# Mutating a minibinder against a cyanobacterial cyclic nucleotide-binding domain-containing protein

Target, a cyclic nucleotide-binding domain-containing protein from Cyanophyceae: MNINTSLELNTIAALAGKRDHLCVNQGDVIFQHGELGDKLYAIVSGEVQLNWGDHGVEIIGAGSSFGVGALVDPEHRRFGTAVALCNSELLEMNREEFLFAMQELPMFSLEMMDDLEQRLQRLKEQIAHR

Starting minibinder: DDKLKYFIKAYEELAEELEPIIERFLKDIADYFSARRSGEGGGDDNSPYDIFFSNMSDDELESLASKAIKIYKGFKETIEDLWEEIEEEEEKKN

Predicted complex (target, then binder):
């Protein structure tokens, strides 16, 4: 049986049709390490660099999200620095919007976990090479 | 540098918040699949996912459930592996 069609929905694209976009220019700093944060970001288009200091750098594009750490961390601190590598369109979600989206769009949860799992594997490789 | 530990811990906390959502989603898939096979019609819309499920075959519903379980387990295993590697490196420094 064919297993790929509806499971491949891009929920960030679906959310983008319902929400205003945050537009950032190449080189814009979205947030810096140590700042207080109350928003998660999802990438509609473009590319964002996430700098985790000595533990590496990630480059992520459309279909990825970032900044969730500040929403779940008790101190609401940014763990890294996020910079737009090119002109990009983002969605912003505060904690309430994030939790609502997770409950109402379970595919958003699955897509986010799949993306995060792949990214964690890359960080695992960096830890193993210390 | 404590950045990585905070990063991993934040994703653990995310996983804990997602667990009940994923469990409910899997239950709703199972309930919809069971109702379809038994021929029972839902008079009321009891799940916000019913429209989504109605466009899927039985095989597609099983694949959705399988994919959800695989993603969730893979995420948790990766977190566990990262903590084990960090603990092993810290023990070697003694």
């Amino acid at each position: 049986m064919n297993i790929n069609t509806s499971l491949e929905l891009n929920t960030i694209a679906a959310l983008a049709g319902k929400r205003d976009h945050l537009c950032v220019n190449q080189g814009d700093v979205i947030f810096q390490h140590g700042e207080l944060g109350d928003k998660l970001y999802a990438i509609v288009s473009g590319e964002v660099q996430l700098n985790w200091g000595d533990h590496g750098v990630e480059i992520i594009g459309a279909g990825s999200s970032f900044g969730v750490g500040a929403l779940v961390d008790p101190e609401h601190r940014r763990f890294g620095t996020a910079v737009a590598l090119c002109n990009s369109e983002l969605l912003e979600m505060n904690r309430e919007e994030f939790l609502f989206a997770m409950q109402e769009l379970p595919m958003f949860s699955l897509e986010m976990m799949d993306d995060l799992e792949q990214r964690l594997q890359r960080l695992k490789e960096q830890i193993a090479h210390r | 540098d404590d950045k990585l530990k905070y990063f991993i811990k934040a994703y653990e906390e995310l996983a804990e918040e997602l667990e009940p959502i994923i469990e409910r989603f899997l239950k709703d898939i199972a309930d919809y699949f069971s109702a379809r096979r038994s021929g029972e019609g839902g008079g009321d819309d009891n799940s916000p996912y019913d429209i989504f499920f109605s466009n899927m075959s039985d095989d597609e519903l099983e694949s959705l459930a399988s994919k959800a379980i695989k993603i969730y387990k893979g995420f948790k295993e990766t977190i566990e592996d990262l903590w084990e590697e960090i603990e092993e490196e810290e023990e070697k420094k003694n």

All structures and binding outcomes here were computational predictions, not laboratory measurements.

## 1. p.Asp59Tyr + p.Glu85Gln

Given p.Asp59Tyr + p.Glu85Gln, the binder was predicted to bind about as well as the incumbent (the best design so far, here the starting one). Binder position 59, in helix 3, made no lasting target contact as Asp or Tyr. Gln85, like Glu85, only grazed target Lys124, Ile127 and Ala128, suggesting that its charge mattered little. Neither mutation was kept.

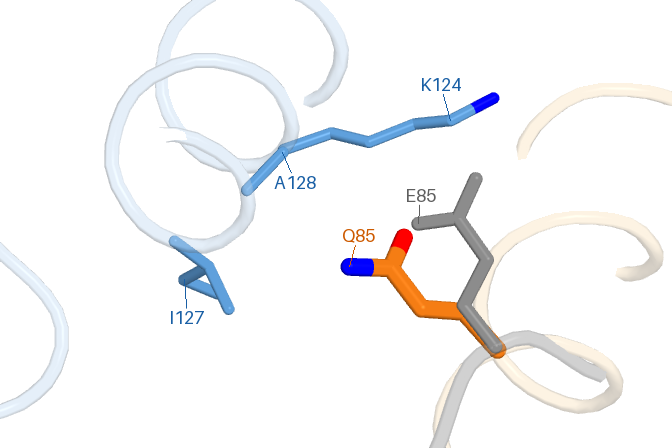
The p.Glu85Gln site beside target Lys124, Ile127 and Ala128, with the old side chain gray, the new one orange and target residues blue. Each close-up shows one of several predicted models, with close polar atoms joined by dashes; the text goes by what most predictions agree on, which may be fewer bonds.

## 2. p.Glu17Met + p.Glu89Ile

The pair p.Glu17Met + p.Glu89Ile seemed inconsequential for predicted binding. In binder helix 1, Met17 exchanged a salt bridge to target Arg95 for nonpolar contact with Val72, Phe98 and Leu99. In helix 3, Ile89 gave up the bridge to target Arg130 and found no steady partner. Either the bridges were worth little or the new packing offset their loss. The incumbent stayed.

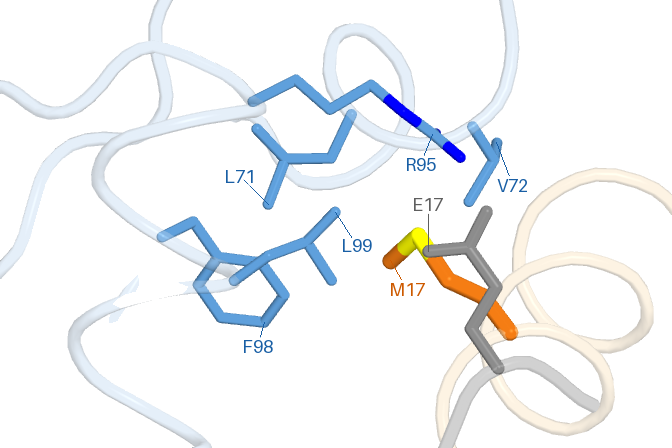
The p.Glu17Met site with target Val72, Arg95, Phe98 and Leu99.

## 3. p.Leu4Val + p.Lys67Val

When p.Leu4Val + p.Lys67Val was introduced, predicted binding weakened. In binder helix 1, Leu4 had reached target His55 and Ile127, whereas the shorter Val reached only Ile127. In helix 3, Val67 lay against target Ile3, where Lys had lain against Leu7. Valine's reduced reach and modest helix propensity could have hurt at either site, and both mutations were dropped.

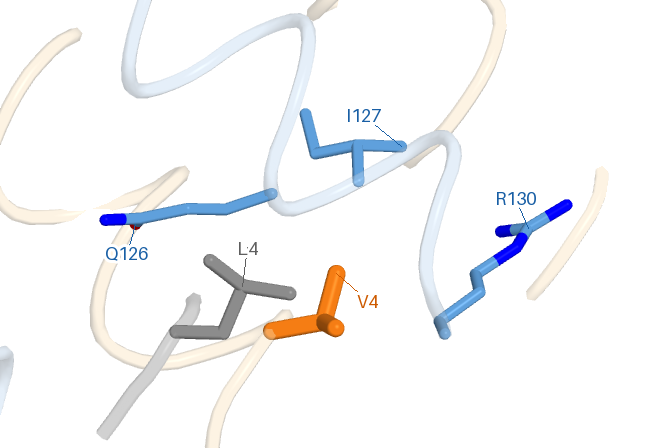
The p.Leu4Val site with target Gln126, Ile127 and Arg130, the old binder superimposed on the new pose.

## 4. p.Ser63Ala

For p.Ser63Ala, the computed verdict was better binding than the incumbent's. This helix 3 position only brushed target Leu7 before and after, so its own contacts did not explain the gain. Alanine favors helices and may have steadied this one. Farther along it, binder Ile71 gained contact with target Leu110, while binder Thr78 settled against target Glu117 and lost its hydrogen bond to Gln121. This design became the incumbent.

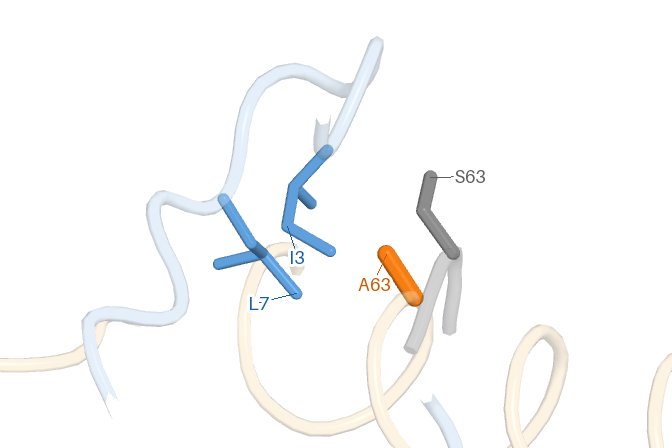
The p.Ser63Ala site with target Ile3 and Leu7.

## 5. p.Phe7Tyr + p.Ile71Ser

Against the incumbent, p.Phe7Tyr + p.Ile71Ser lost on predicted affinity. In binder helix 1, Tyr7 retained target Trp52 and Leu123, lost His55 and hydrogen-bonded to Glu58. Ile71 had rested against target Leu110, Met113 and Asp114, which the small Ser scarcely reached.

The pose shifted too. Binder Lys67 gained a salt bridge to target Asp114, but binder Leu14 and Leu18 lost target Phe98 and Met102, respectively. That loss of hydrophobic contact may have outweighed the gains. Neither mutation could be singled out, and neither was kept.

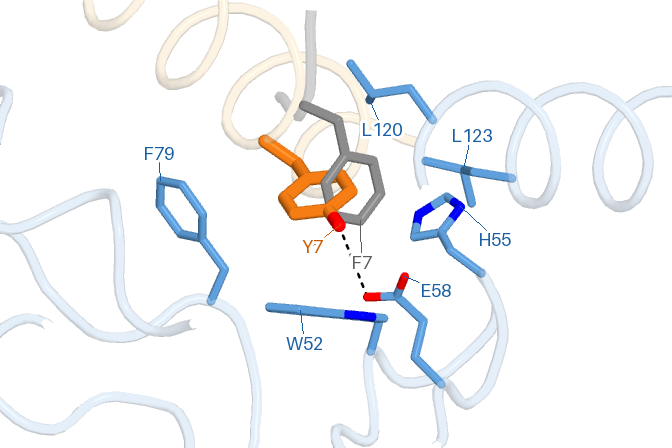
The p.Phe7Tyr site with target Trp52, His55, Glu58, Phe79 and Leu123.

## 6. p.Asp2Asn + p.Ile71Ser

The p.Asp2Asn + p.Ile71Ser design was compared with the incumbent, and its predicted binding was worse. In the binder's N-terminal loop, Asn2 lost a faint contact with target His55. Ser71 traded isoleucine's packing for a hydrogen bond to target Asp114, which again formed a salt bridge with binder Lys67. In this background, the polar contacts may not have repaid the lost packing, although Asn2 could have contributed. The pair was discarded.

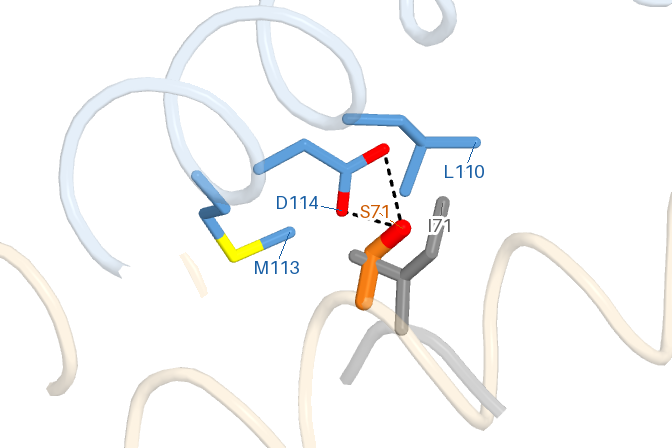
The p.Ile71Ser site with target Leu110, Met113 and Asp114.

## 7. p.Lys3Gln + p.Thr78Ala

Given p.Lys3Gln + p.Thr78Ala, the binder was expected to bind better. Lys3, early in binder helix 1, had lain against target Asp54, His55 and Ile127. Gln3 instead met His33 and Phe79 and hydrogen-bonded to the Phe79 backbone, a suitable partner for a neutral amide. In helix 3, Ala78 gave up threonine's hydrogen bond to target Glu117 but stayed against that residue and added Leu120.

Other contacts rearranged, with binder Leu14 gaining target Met112 and binder Phe25 losing target Met107. The backbone bond or a closer helix 3 fit could have helped, and both mutations entered the incumbent.

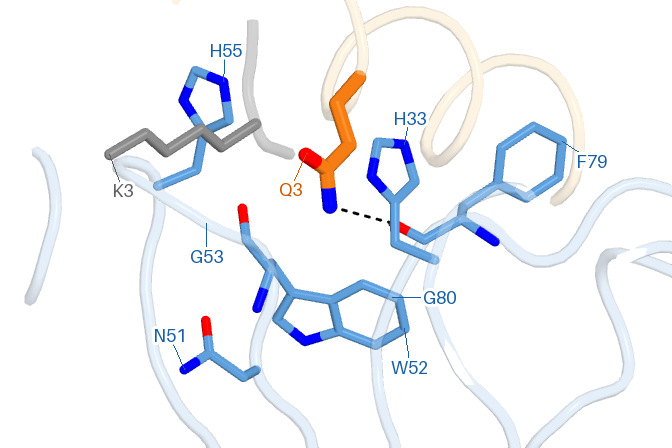
The p.Lys3Gln site with target His33, Trp52, His55 and Phe79, the old binder superimposed on the new pose.

## 8. p.Glu17Leu

Placed in the incumbent, p.Glu17Leu seemed to make little difference to predicted binding. Binder Leu17 lost the salt bridge to target Arg95 and only skimmed Val72, Leu99 and Met102. With so little gained in exchange, the tie suggested that the bridge was dispensable. Glu17 stayed.

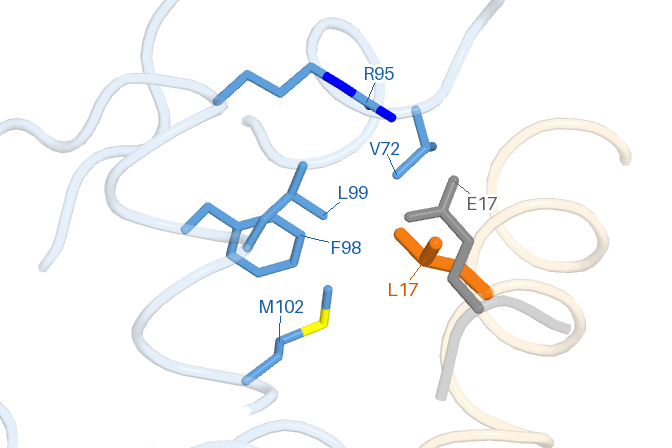
The p.Glu17Leu site with target Val72, Arg95, Leu99 and Met102.

## 9. p.Tyr6Asp + p.Ile71Ser

When p.Tyr6Asp + p.Ile71Ser was introduced, predicted binding improved. Binder Asp6 touched target Phe79, as Tyr had, and its negative charge may have suited the start of helix 1. Ser71 again replaced nonpolar packing with a hydrogen bond to target Asp114, accompanied by the salt bridge from binder Lys67.

Those same bonds had appeared in design 6, which lost, so they alone could not explain the gain. Asp6, or a background now containing Gln3 and Ala78, may have made the difference. Both mutations were carried forward.

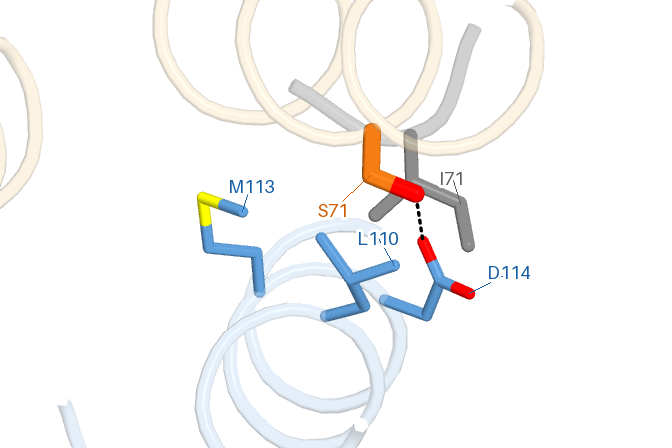
The p.Ile71Ser site with target Leu110, Met113 and Asp114.

## 10. p.Asp6Tyr + p.Ser71Met

For p.Asp6Tyr + p.Ser71Met, the computed verdict was weaker binding. The restored binder Tyr6 touched target Arg77 as well as Phe79. Met71 leaned on target Leu110 and Asp114, but the serine hydrogen bond and the salt bridge from binder Lys67 both vanished. A bulky side chain may have crowded out these polar contacts, though the return of Tyr6 could equally have been responsible. Asp6 and Ser71 remained.

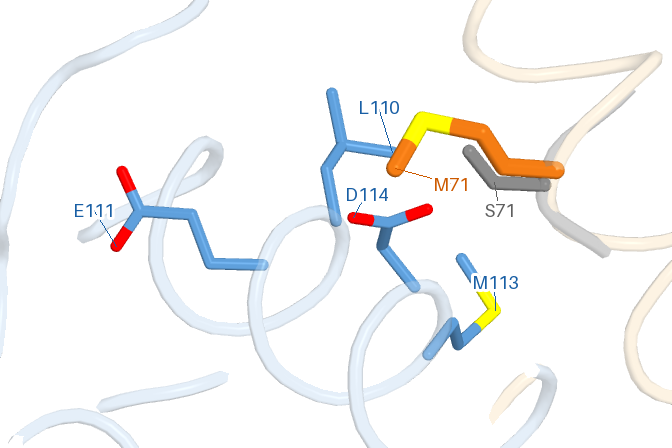
The p.Ser71Met site with target Leu110, Glu111, Met113 and Asp114.

## 11. p.Leu18Met + p.Lys67Arg

Against the incumbent, p.Leu18Met + p.Lys67Arg tied on predicted affinity. In binder helix 1, Met18 met the same target residues as Leu: Met102, Met112 and Met113. Arg67 preserved the salt bridge to target Asp114 and added contact with Leu110. Each swap conserved the existing chemistry, which probably explained the tie. Neither was adopted.

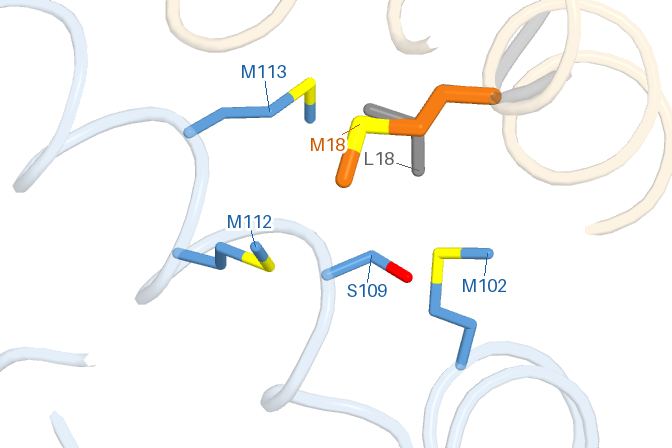
The p.Leu18Met site with target Met102, Ser109, Met112 and Met113.

## 12. p.Leu18Met + p.Phe25Met

The p.Leu18Met + p.Phe25Met design was compared with the incumbent, and its predicted binding was about equal. Binder Met18 kept the target's methionine cluster and added Ser109. Farther along helix 1, Met25 retained target Pro106 and reached Leu110, so an aromatic ring seemed unnecessary there. Binder Glu13 also came near target Asp73, a like-charge pairing that might have offset any gain. The incumbent stood.

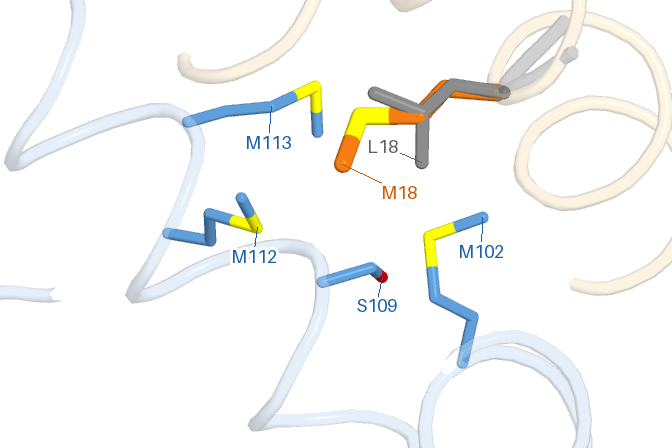
The p.Leu18Met site with target Met102, Ser109, Met112 and Met113.

## 13. p.Asp2Asn + p.Phe7Tyr

Given p.Asp2Asn + p.Phe7Tyr, the binder was expected to bind much as before. Binder Asn2 touched target His55, where Asp had no steady partner, and Tyr7 sat against target Trp52 and Phe79 just as Phe had. Tolerance of both mutations hinted that Ser71 had been the liability in designs 5 and 6, although the background had since changed. Neither was retained.

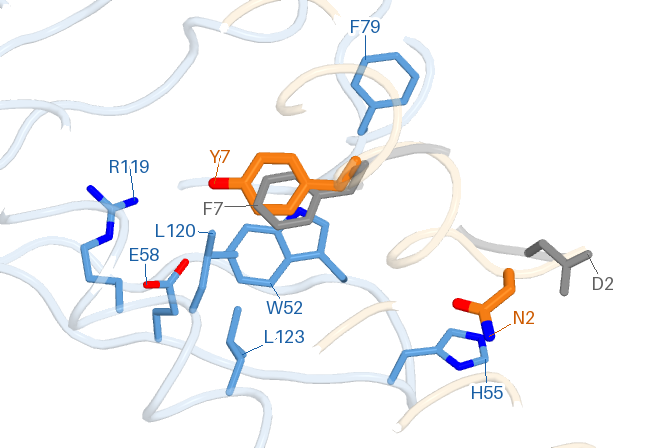
The p.Phe7Tyr and p.Asp2Asn sites with target Trp52, His55, Phe79 and Leu123.

## 14. p.Asp2Asn + p.Lys67Arg

The pair p.Asp2Asn + p.Lys67Arg seemed neutral for predicted binding. This time binder Asn2 found no lasting partner. Arg67 again paired with target Asp114 and touched Leu110, suggesting that either positive side chain could serve. The incumbent was unchanged.

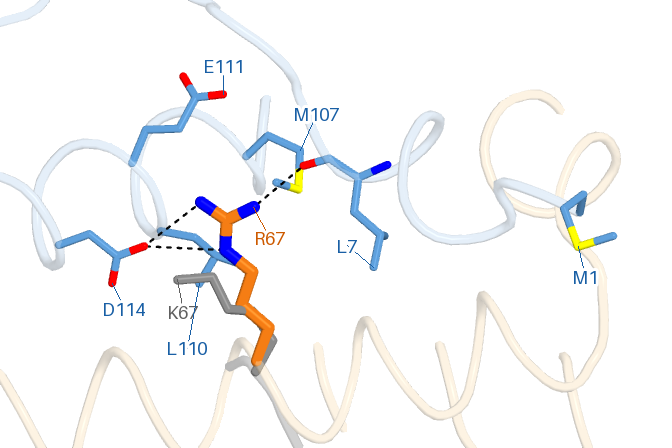
The p.Lys67Arg site with target Leu110, Glu111 and Asp114.

## 15. p.Glu17Leu

When p.Glu17Leu was introduced into the current incumbent, predicted binding was essentially unchanged. Binder Leu17 again gave up target Arg95, now making firmer contact with Leu99 and Met102. This boundary between charged and nonpolar surface apparently accepted either chemistry. Glu17 was kept.

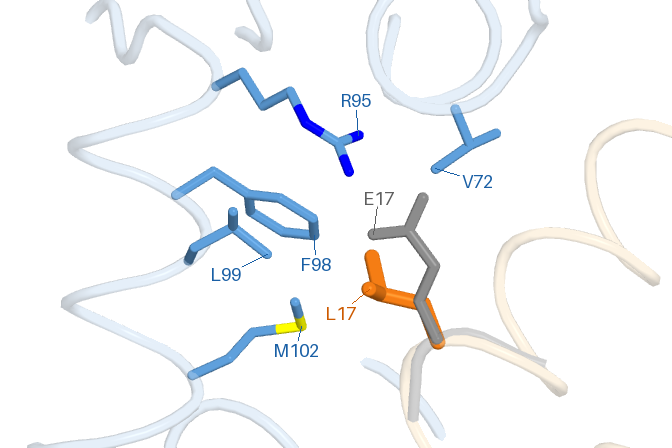
The p.Glu17Leu site with target Val72, Arg95, Leu99 and Met102.

## 16. p.Phe7Tyr + p.Tyr49Arg

For p.Phe7Tyr + p.Tyr49Arg, the computed verdict was comparable binding. Binder Tyr7 kept target Trp52 and Phe79 and added Leu123. In helix 2, Arg49 lost contact with target Pro106 but preserved the hydrogen bond to the Gln103 backbone, perhaps the more useful interaction. Binder Glu13 again approached target Asp73. Neither mutation was adopted.

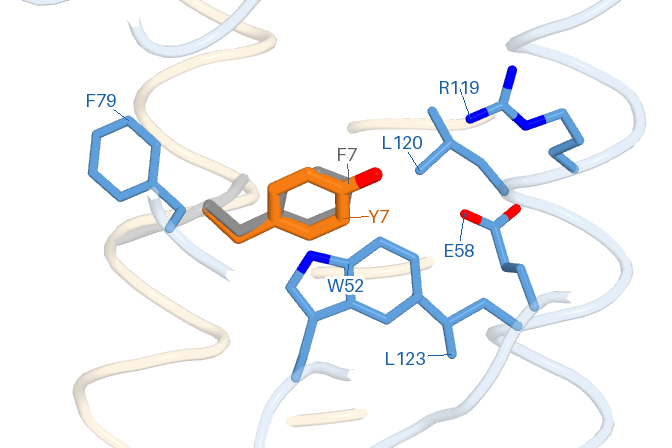
The p.Phe7Tyr site with target Trp52, Phe79 and Leu123.

## What this target wants from a binder

Design 9 was the overall best, carrying p.Lys3Gln + p.Tyr6Asp + p.Ser63Ala + p.Ile71Ser + p.Thr78Ala. Its predicted binding was far better than the starting design's, and its interface was modelled with confidence.

Final minibinder: DDQLKDFIKAYEELAEELEPIIERFLKDIADYFSARRSGEGGGDDNSPYDIFFSNMSDDELEALASKAIKSYKGFKEAIEDLWEEIEEEEEKKN

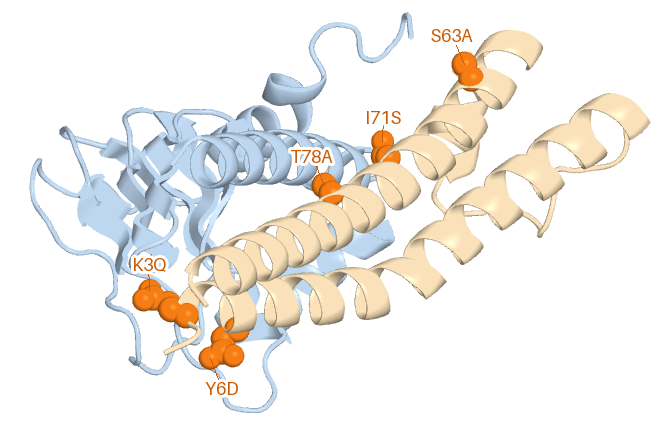
The final complex, with the target pale blue, the binder pale orange and side chains that differ from the start shown as orange spheres.

The predictions favored a broad hydrophobic face. Binder Phe7 lay against target Trp52 and Phe79, while binder Tyr11, Leu14, Leu18, Tyr72 and Phe75 covered a surface including target Phe98, Met102, Met112, Met113, Leu116 and Leu120. Binder Phe25 and Phe52 met target Pro106. Tyr at 7 and Met at 18 or 25 were tolerated in the final background, but most of this face was never varied.

Around it, the predictions favored Gln3 and a hydrogen-bond donor at 49 for the target backbone at Phe79 and Gln103, respectively. They also favored Ala at 63 and 78, and Lys or Arg at 67 facing target Asp114. Ser71 succeeded only alongside Asp6, Gln3 and Ala78. Of the retained mutations, only p.Ser63Ala was tested alone.

The combinations to avoid, by these predictions, were valines at 4 and 67, Ser71 without those companions, and Tyr6 with Met71. Changing the chemistry at binder positions 17, 59, 85 or 89 brought no predicted gain.